A tryptophan on a helix, with a second tryptophan right beside it, marks the binding site on Immunity protein 35 from Streptomyces. A target strand lies nearby, and a 76-residue minibinder is modelled against both. All structures here are computer-generated, and all effects on binding are predicted from them rather than measured.

Target sequence: MSTVPMQNDDSGAAGSGRFEEELRAMVVELAPRQFAVVQVWEAGDGELDGCVAAWGTVYEDGRTQVSGADGASRLVLGSPERAVWWFGRETGVTARLVWLAAPERTAAA

Starting binder sequence: SFEFKEVPAENKRVFRADLPEEGIEITITYDEDGDVTISARDESGNAVYYVADDPEELESEEFRDRVARYLLELLQ

Modelled complex:
């Protein structure tokens, strides 16, 4: 006498896996845009030098938050372009945005 | 409300309010290009800055106070 479990037809495991995929897709769809602010300048020997000055996040309504790479400074901005202004305000320093790639919008688990 | 007092500065206007019990200094800077920044800094060197998109929004004392309080929350 073998028992035939009914759980295979009503298994929550398939539903759990699909729920996890739906959560990941929601996160990818809602994720804010992320960027770095890099600074470039001419070194004393005439060659260009550069660094990552800060990391930033911009939300759909334009709200922008930036953390300095030193961990001590934070900026509240209305746009990423204001971060470029902030980090490029010193003479001899050029600042620019480097956008991080957005996550793919596929269900890549 | 914060009690800001203007401090000497060249080519800009700087206003400072001290919160001695918290060890925090709040600064409003109006530079010669018309940009306005509010900052809060603690004694450890941590700082939070608000950089205005439109300098006229910071002409309101109520708005400046609201931003300053927000920066204090972020700093602490």
């Amino acid at each position: 006498m073998s028992t035939v479990p009914m759980q295979n037809d009503d298994s929550g495991a398939a539903g759990s896996g699909r729920f996890e995929e739906e959560l990941r897709a929601m996160v990818v769809e809602l994720a804010p845009r992320q960027f770095a602010v890099v600074q470039v300048w001419e070194a004393g020997d005439g060659e260009l030098d550069g660094c990552v000055a800060a990391w930033g996040t911009v939300y759909e309504d334009g709200r922008t938050q930036v953390s300095g790479a030193d961990g001590a400074s934070r900026l509240v901005l209305g746009s990423p372009e204001r971060a470029v202004w902030w980090f490029g305000r010193e003479t001899g320093v050029t600042a620019r945005l480097v956008w991080l790639a957005a996550p793919e919008r596929t269900a890549a688990a | 409300s914060f009690e800001f007092k203007e401090v000497p500065a060249e080519n800009k206007r700087v206003f400072r309010a001290d919160l001695p019990e918290e060890g925090i200094e709040i600064t409003i800077t109006y530079d010669e290009d018309g940009d306005v920044t509010i900052s809060a800094r603690d004694e450890s060197g941590n700082a939070v800055y608000y950089v205005a998109d439109d300098p006229e929004e910071l002409e309101s004392e109520e708005f400046r106070d609201r931003v300053a309080r927000y920066l204090l929350e972020l700093l602490q």

The binder's fourth strand pairs with the target strand through the backbones of A47, Y49 and V51. Its third strand faces target R82, W85 and W86, while its second helix reaches target R74 and V76. Each candidate is made from, and compared with, the best design so far, called the template.

Problem: Binder Y49 rests against target L75 and W86, and binder V51 against target L77, W85 and W86. What do Y49I and V51E do?

Solution: The predicted effect is strongly negative. No reliable bound arrangement emerges. A likely cost is placing a charged glutamate among hydrophobic side chains, though losing the ring at position 49 may contribute.

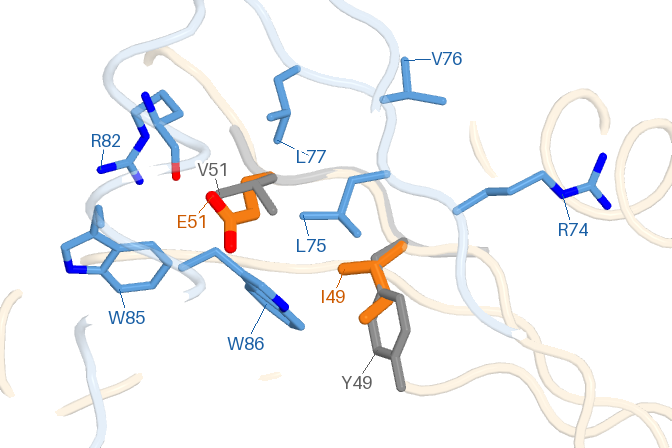
V51E and Y49I laid onto the template's pose near target L75, L77, W85 and W86, with old side chains gray, new ones orange and target residues blue. Dashes in these pictures mark polar contacts in a single prediction; the text goes by what most predictions agree on, which may be fewer bonds.

Problem: Binder D35 forms a salt bridge with target R82 and touches W85, while binder A47 and V51 belong to the paired strand. How does a candidate with D35R, A47Q and V51Q fare?

Solution: It ranks worse, and its placement is uncertain. Arginine may repel target R82, and glutamine at 51 may be too polar for the tryptophan patch.

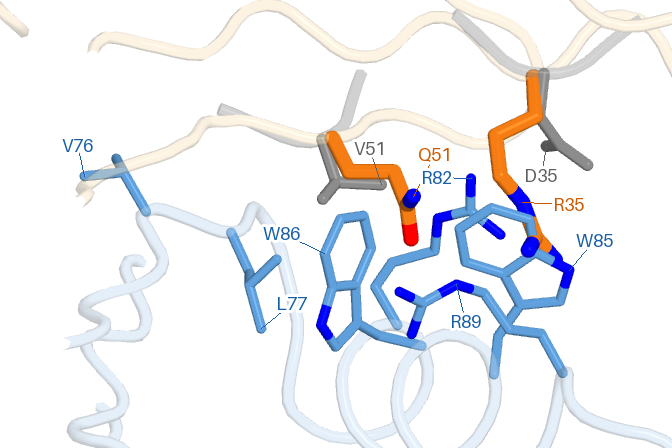
V51Q and D35R laid onto the template's pose near target L77, R82, W85 and W86.

Problem: D35F replaces the binder's partner for target R82, and Y49F removes the hydroxyl from the ring against target L75 and W86. What follows?

Solution: The candidate underperforms in silico, with no dependable pose to inspect. Both substitutions remove polar groups, and the loss of the salt bridge is one plausible cause.

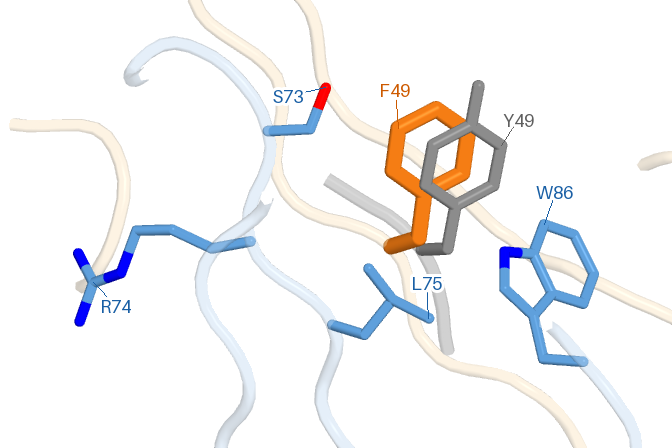
Y49F beside target S73, R74, L75 and W86.

Problem: Binder T37, on the third strand, and Y49, on the fourth, both touch target W86. What happens with T37V and Y49H?

Solution: The pair is predicted to be advantageous and enters the template. V37 touches target W85 as well as W86, while H49 keeps the backbone hydrogen bonds and the packing against target L75 and W86. Valine has a methyl where threonine has a hydroxyl, which probably suits the tryptophans, but either substitution could supply the gain.

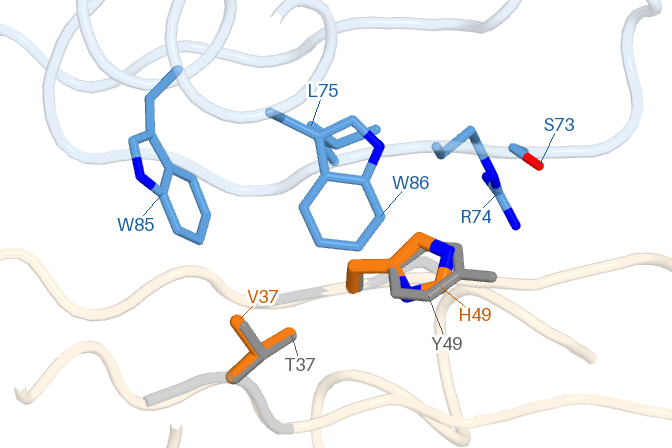
Y49H and T37V beside target L75, W85 and W86.

Problem: Early in the fourth strand, binder G45 grazes target A72, and binder A47 makes backbone hydrogen bonds with target A72 and R74. What comes of G45Y and A47I?

Solution: The predicted effect is negative. Y45 still only grazes target A72, and I47 keeps its bonds while adding contact with target S73. These contacts do not explain the decline.

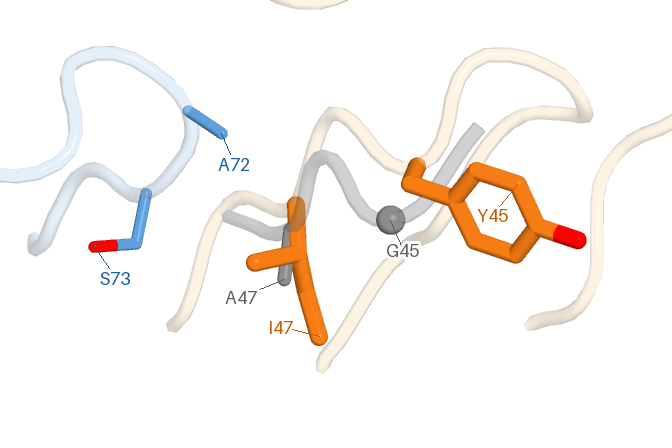
A47I and G45Y beside target A72 and S73.

Problem: Binder D35 and the backbone of loop residue A52 both engage target R82, while binder N46 brushes target G71 and A72. How do D35E, N46I and A52Q rank?

Solution: They rank far worse, and the binder cannot be placed with confidence. Glutamate keeps the charge, so its extra length may fit target R82 poorly, although the other substitutions could equally be responsible.

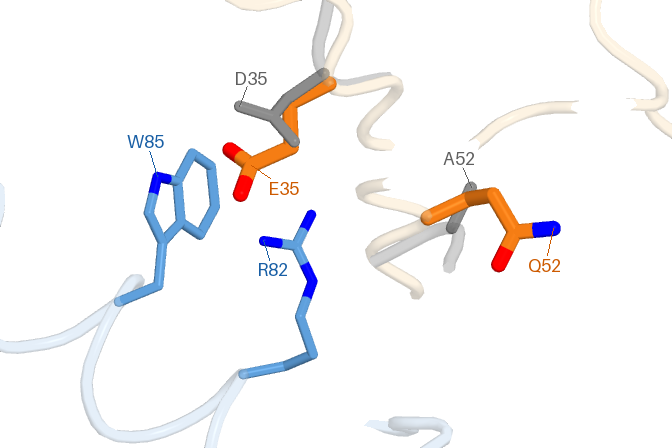
D35E and A52Q laid onto the template's pose near target R82 and W85.

Problem: D35N alters the binder's salt bridge to target R82, N46R a light contact with target A72, and V51I the packing against target L77, W85 and W86. What is the result?

Solution: This candidate outperforms the template in silico and replaces it. N35 hydrogen-bonds to target R82 and still touches W85, so a salt bridge appears unnecessary. Binder R46 only skims target A72, while I51 additionally reaches target L75. Fuller hydrophobic packing may help, but no substitution is tested alone.

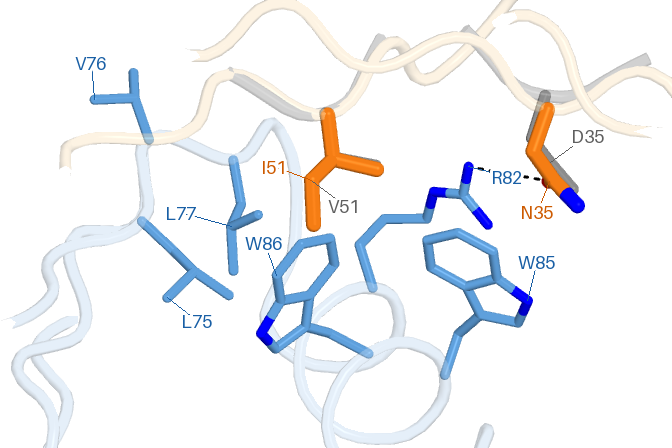
V51I and D35N beside target L75, L77, R82, W85 and W86.

Problem: Binder E25 in the second strand, E32 in a loop and R64 in the second helix make no lasting target contact. What do E25T, E32K and R64I change?

Solution: They are predicted to be tolerated, ranking about the same, and the template stays. The new side chains also remain off the interface, which probably explains the tie.

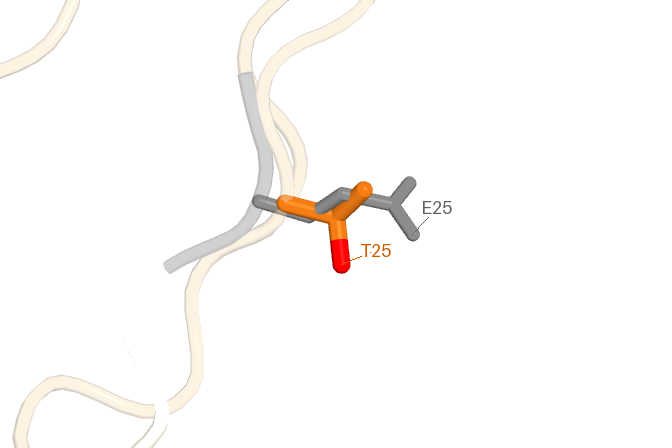
E25T, with no target residue close enough to draw.

Problem: Along the fourth strand, binder G45 lies by target A72, A47 pairs with the target backbone, and H49 leans on target L75 and W86. What about G45E, A47Y and H49D?

Solution: The combination is predicted to be severely damaging and yields no trustworthy pose. Aspartate at 49 trades a ring for a charge beside hydrophobic residues, a plausible penalty, and bulk at 47 may add to it.

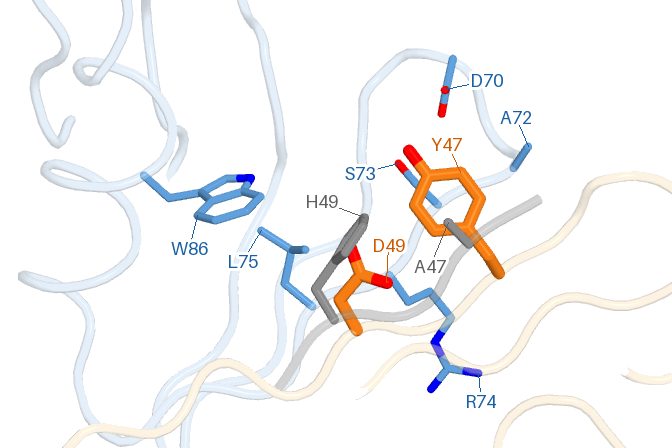
H49D and A47Y near target D70, A72, S73, L75 and W86.

Problem: Binder A47 pairs with target A72 and R74, binder V48 packs against target R74, and binder loop residue D53 brushes target G78 and R82. How do A47W, V48S and D53T fare?

Solution: The candidate ranks far worse. W47 keeps the pairing and touches target S73, but S48 scarcely reaches target R74, and T53 only brushes target G78. Binder L74 also loses its backbone hydrogen bond to target R74, so a looser hold on that arginine may be the cause.

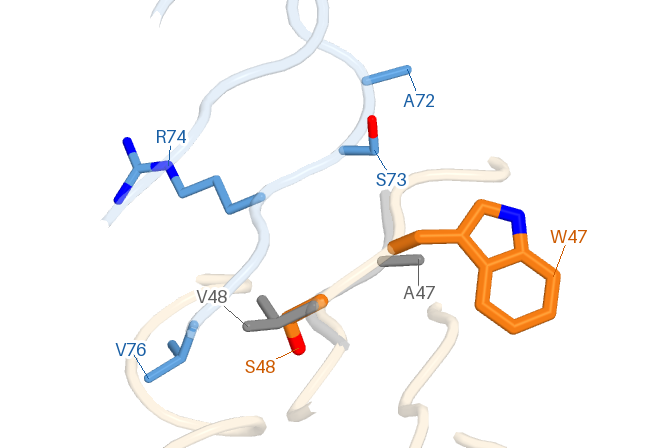
A47W and V48S beside target A72, S73, R74 and V76.

Problem: Binder F2 near the chain's start, E25 in the second strand and E59 in the first helix have no steady partner on the target. What follows from F2Y, E25T and E59A?

Solution: The predicted effect is about neutral, presumably because the replacements do not engage the target either. None is carried forward.

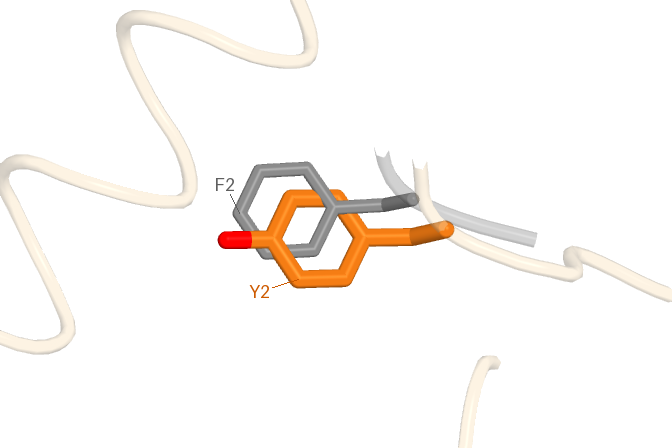
F2Y, with no target residue near enough to show.

Problem: Binder I51 sits against the target's leucines and tryptophans. In the binder's second helix, L71 grazes target V76, and L74 both packs against and hydrogen-bonds to target R74. What do I51V, L71V and L74R do?

Solution: The candidate ranks about the same, leaving the template unchanged. V51 gives up target L75, and V71 loses touch with the target. The new arginine keeps the backbone bond despite lying near the like charge of target R74. Isoleucine's extra reach thus seems dispensable, at least in this combination.

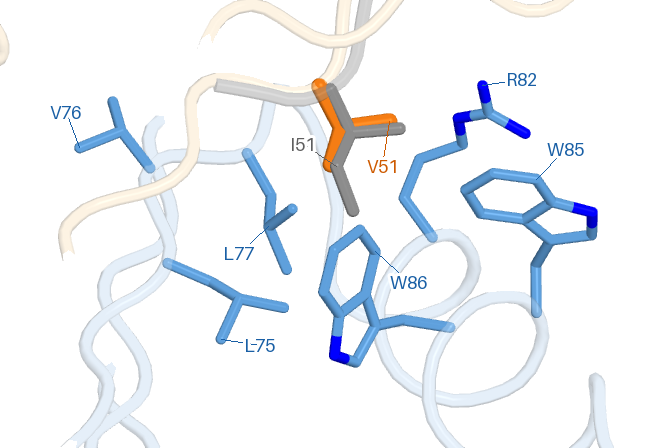
I51V beside target L75, L77, W85 and W86.

Problem: Binder N35 hydrogen-bonds to target R82, binder D53 skims target G78 and R82, and binder L74 lies against target R74. How do N35W, D53Y and L74Q perform?

Solution: They underperform by a wide margin in silico. W35 packs against target R82 and W85, but neither it nor binder A52 hydrogen-bonds to R82, which Y53 merely grazes. Binder Q74 keeps only the backbone bond. Packing is probably a poor replacement for the polar bonds to target R82.

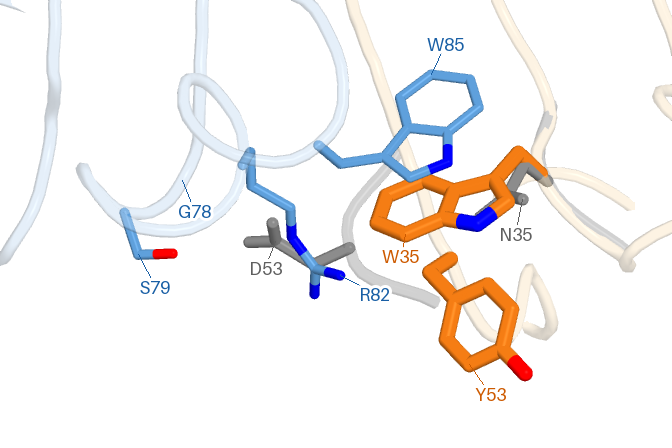
N35W and D53Y beside target G78, S79, R82 and W85.

Problem: Binder R46 and D53 touch the target lightly at opposite ends of the paired strand, and binder I51 meets the hydrophobic patch. What results from R46F, I51V and D53L?

Solution: The predicted effect is strongly negative, with no convincing pose. Since valine at 51 is tolerated elsewhere, suspicion falls on exchanging the charged residues at the rim for hydrophobic ones.

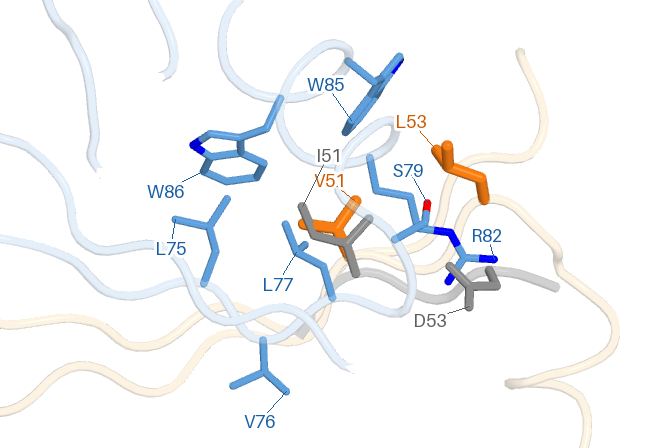
I51V and D53L near target L77, S79, R82, W85 and W86.

Problem: Binder N35 bonds to target R82, while the backbones of binder A47 and L74 bond to target R74. What happens with N35A, A47R and L74E?

Solution: The set is predicted to be highly damaging. Binder E74 gains a salt bridge to target R74 and binder R47 keeps the strand pairing, but A35 retains only its contact with target W85. The lost bond to target R82, or the long side chain at 47, may outweigh the new bridge.

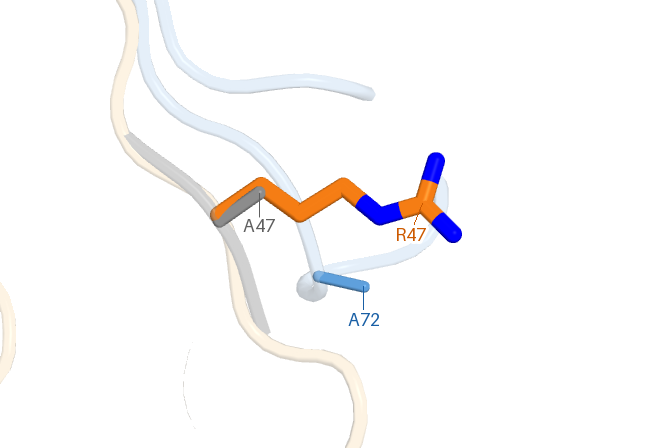
A47R beside target A72.

Problem: Binder K12 in the first strand, D54 in a loop and F63 in the second helix make no persistent target contact. How do K12A, D54S and F63A rank?

Solution: They rank better, and the candidate becomes the template. None of the new residues engages the target, though binder I51 now also touches target R82. A subtle shift in the binder's fold or seating is possible, but the contacts offer no direct explanation.

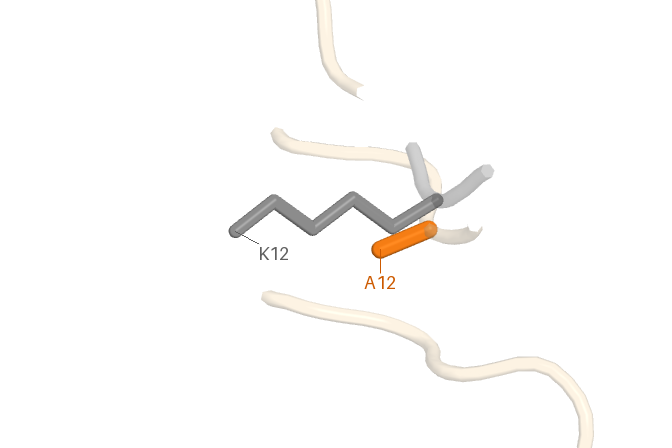
K12A, with no target residue within drawing distance.

This candidate is the best overall and ranks far better than the start, with a confidently modelled interface. It carries K12A, D35N, T37V, N46R, Y49H, V51I, D54S and F63A.

Final binder sequence: SFEFKEVPAENARVFRADLPEEGIEITITYDEDGNVVISARDESGRAVHYIADSPEELESEEARDRVARYLLELLQ

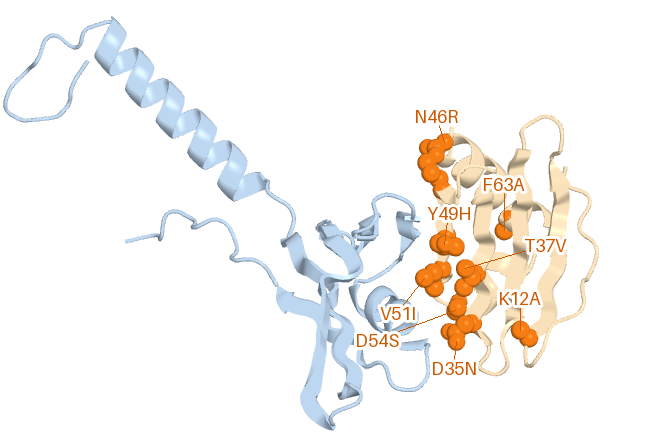
The final complex, with the target pale blue, the binder pale orange and side chains that differ from the start as orange spheres.

The predictions favor a binder whose positions 47, 49 and 51 pair, backbone to backbone, with target A72, R74 and V76. Along that strand they favor a small alanine at 47, valine at 48 against target R74, a ring such as histidine at 49, and isoleucine or valine at 51. Valine at binder position 37 helps cover target W85 and W86, and binder Y50 and Y70, never varied, cover target V76. Target R82 appears best served by a short polar side chain at binder position 35, asparagine or aspartate, together with the backbone of binder A52.

Because the substitutions come in groups, the warnings are inferences. The predictions disfavor charged or polar residues at binder position 51, aspartate at 49, larger side chains at 47, hydrophobic replacements at 46 and 53, and changes that strip hydrogen bonds from target R74 or R82.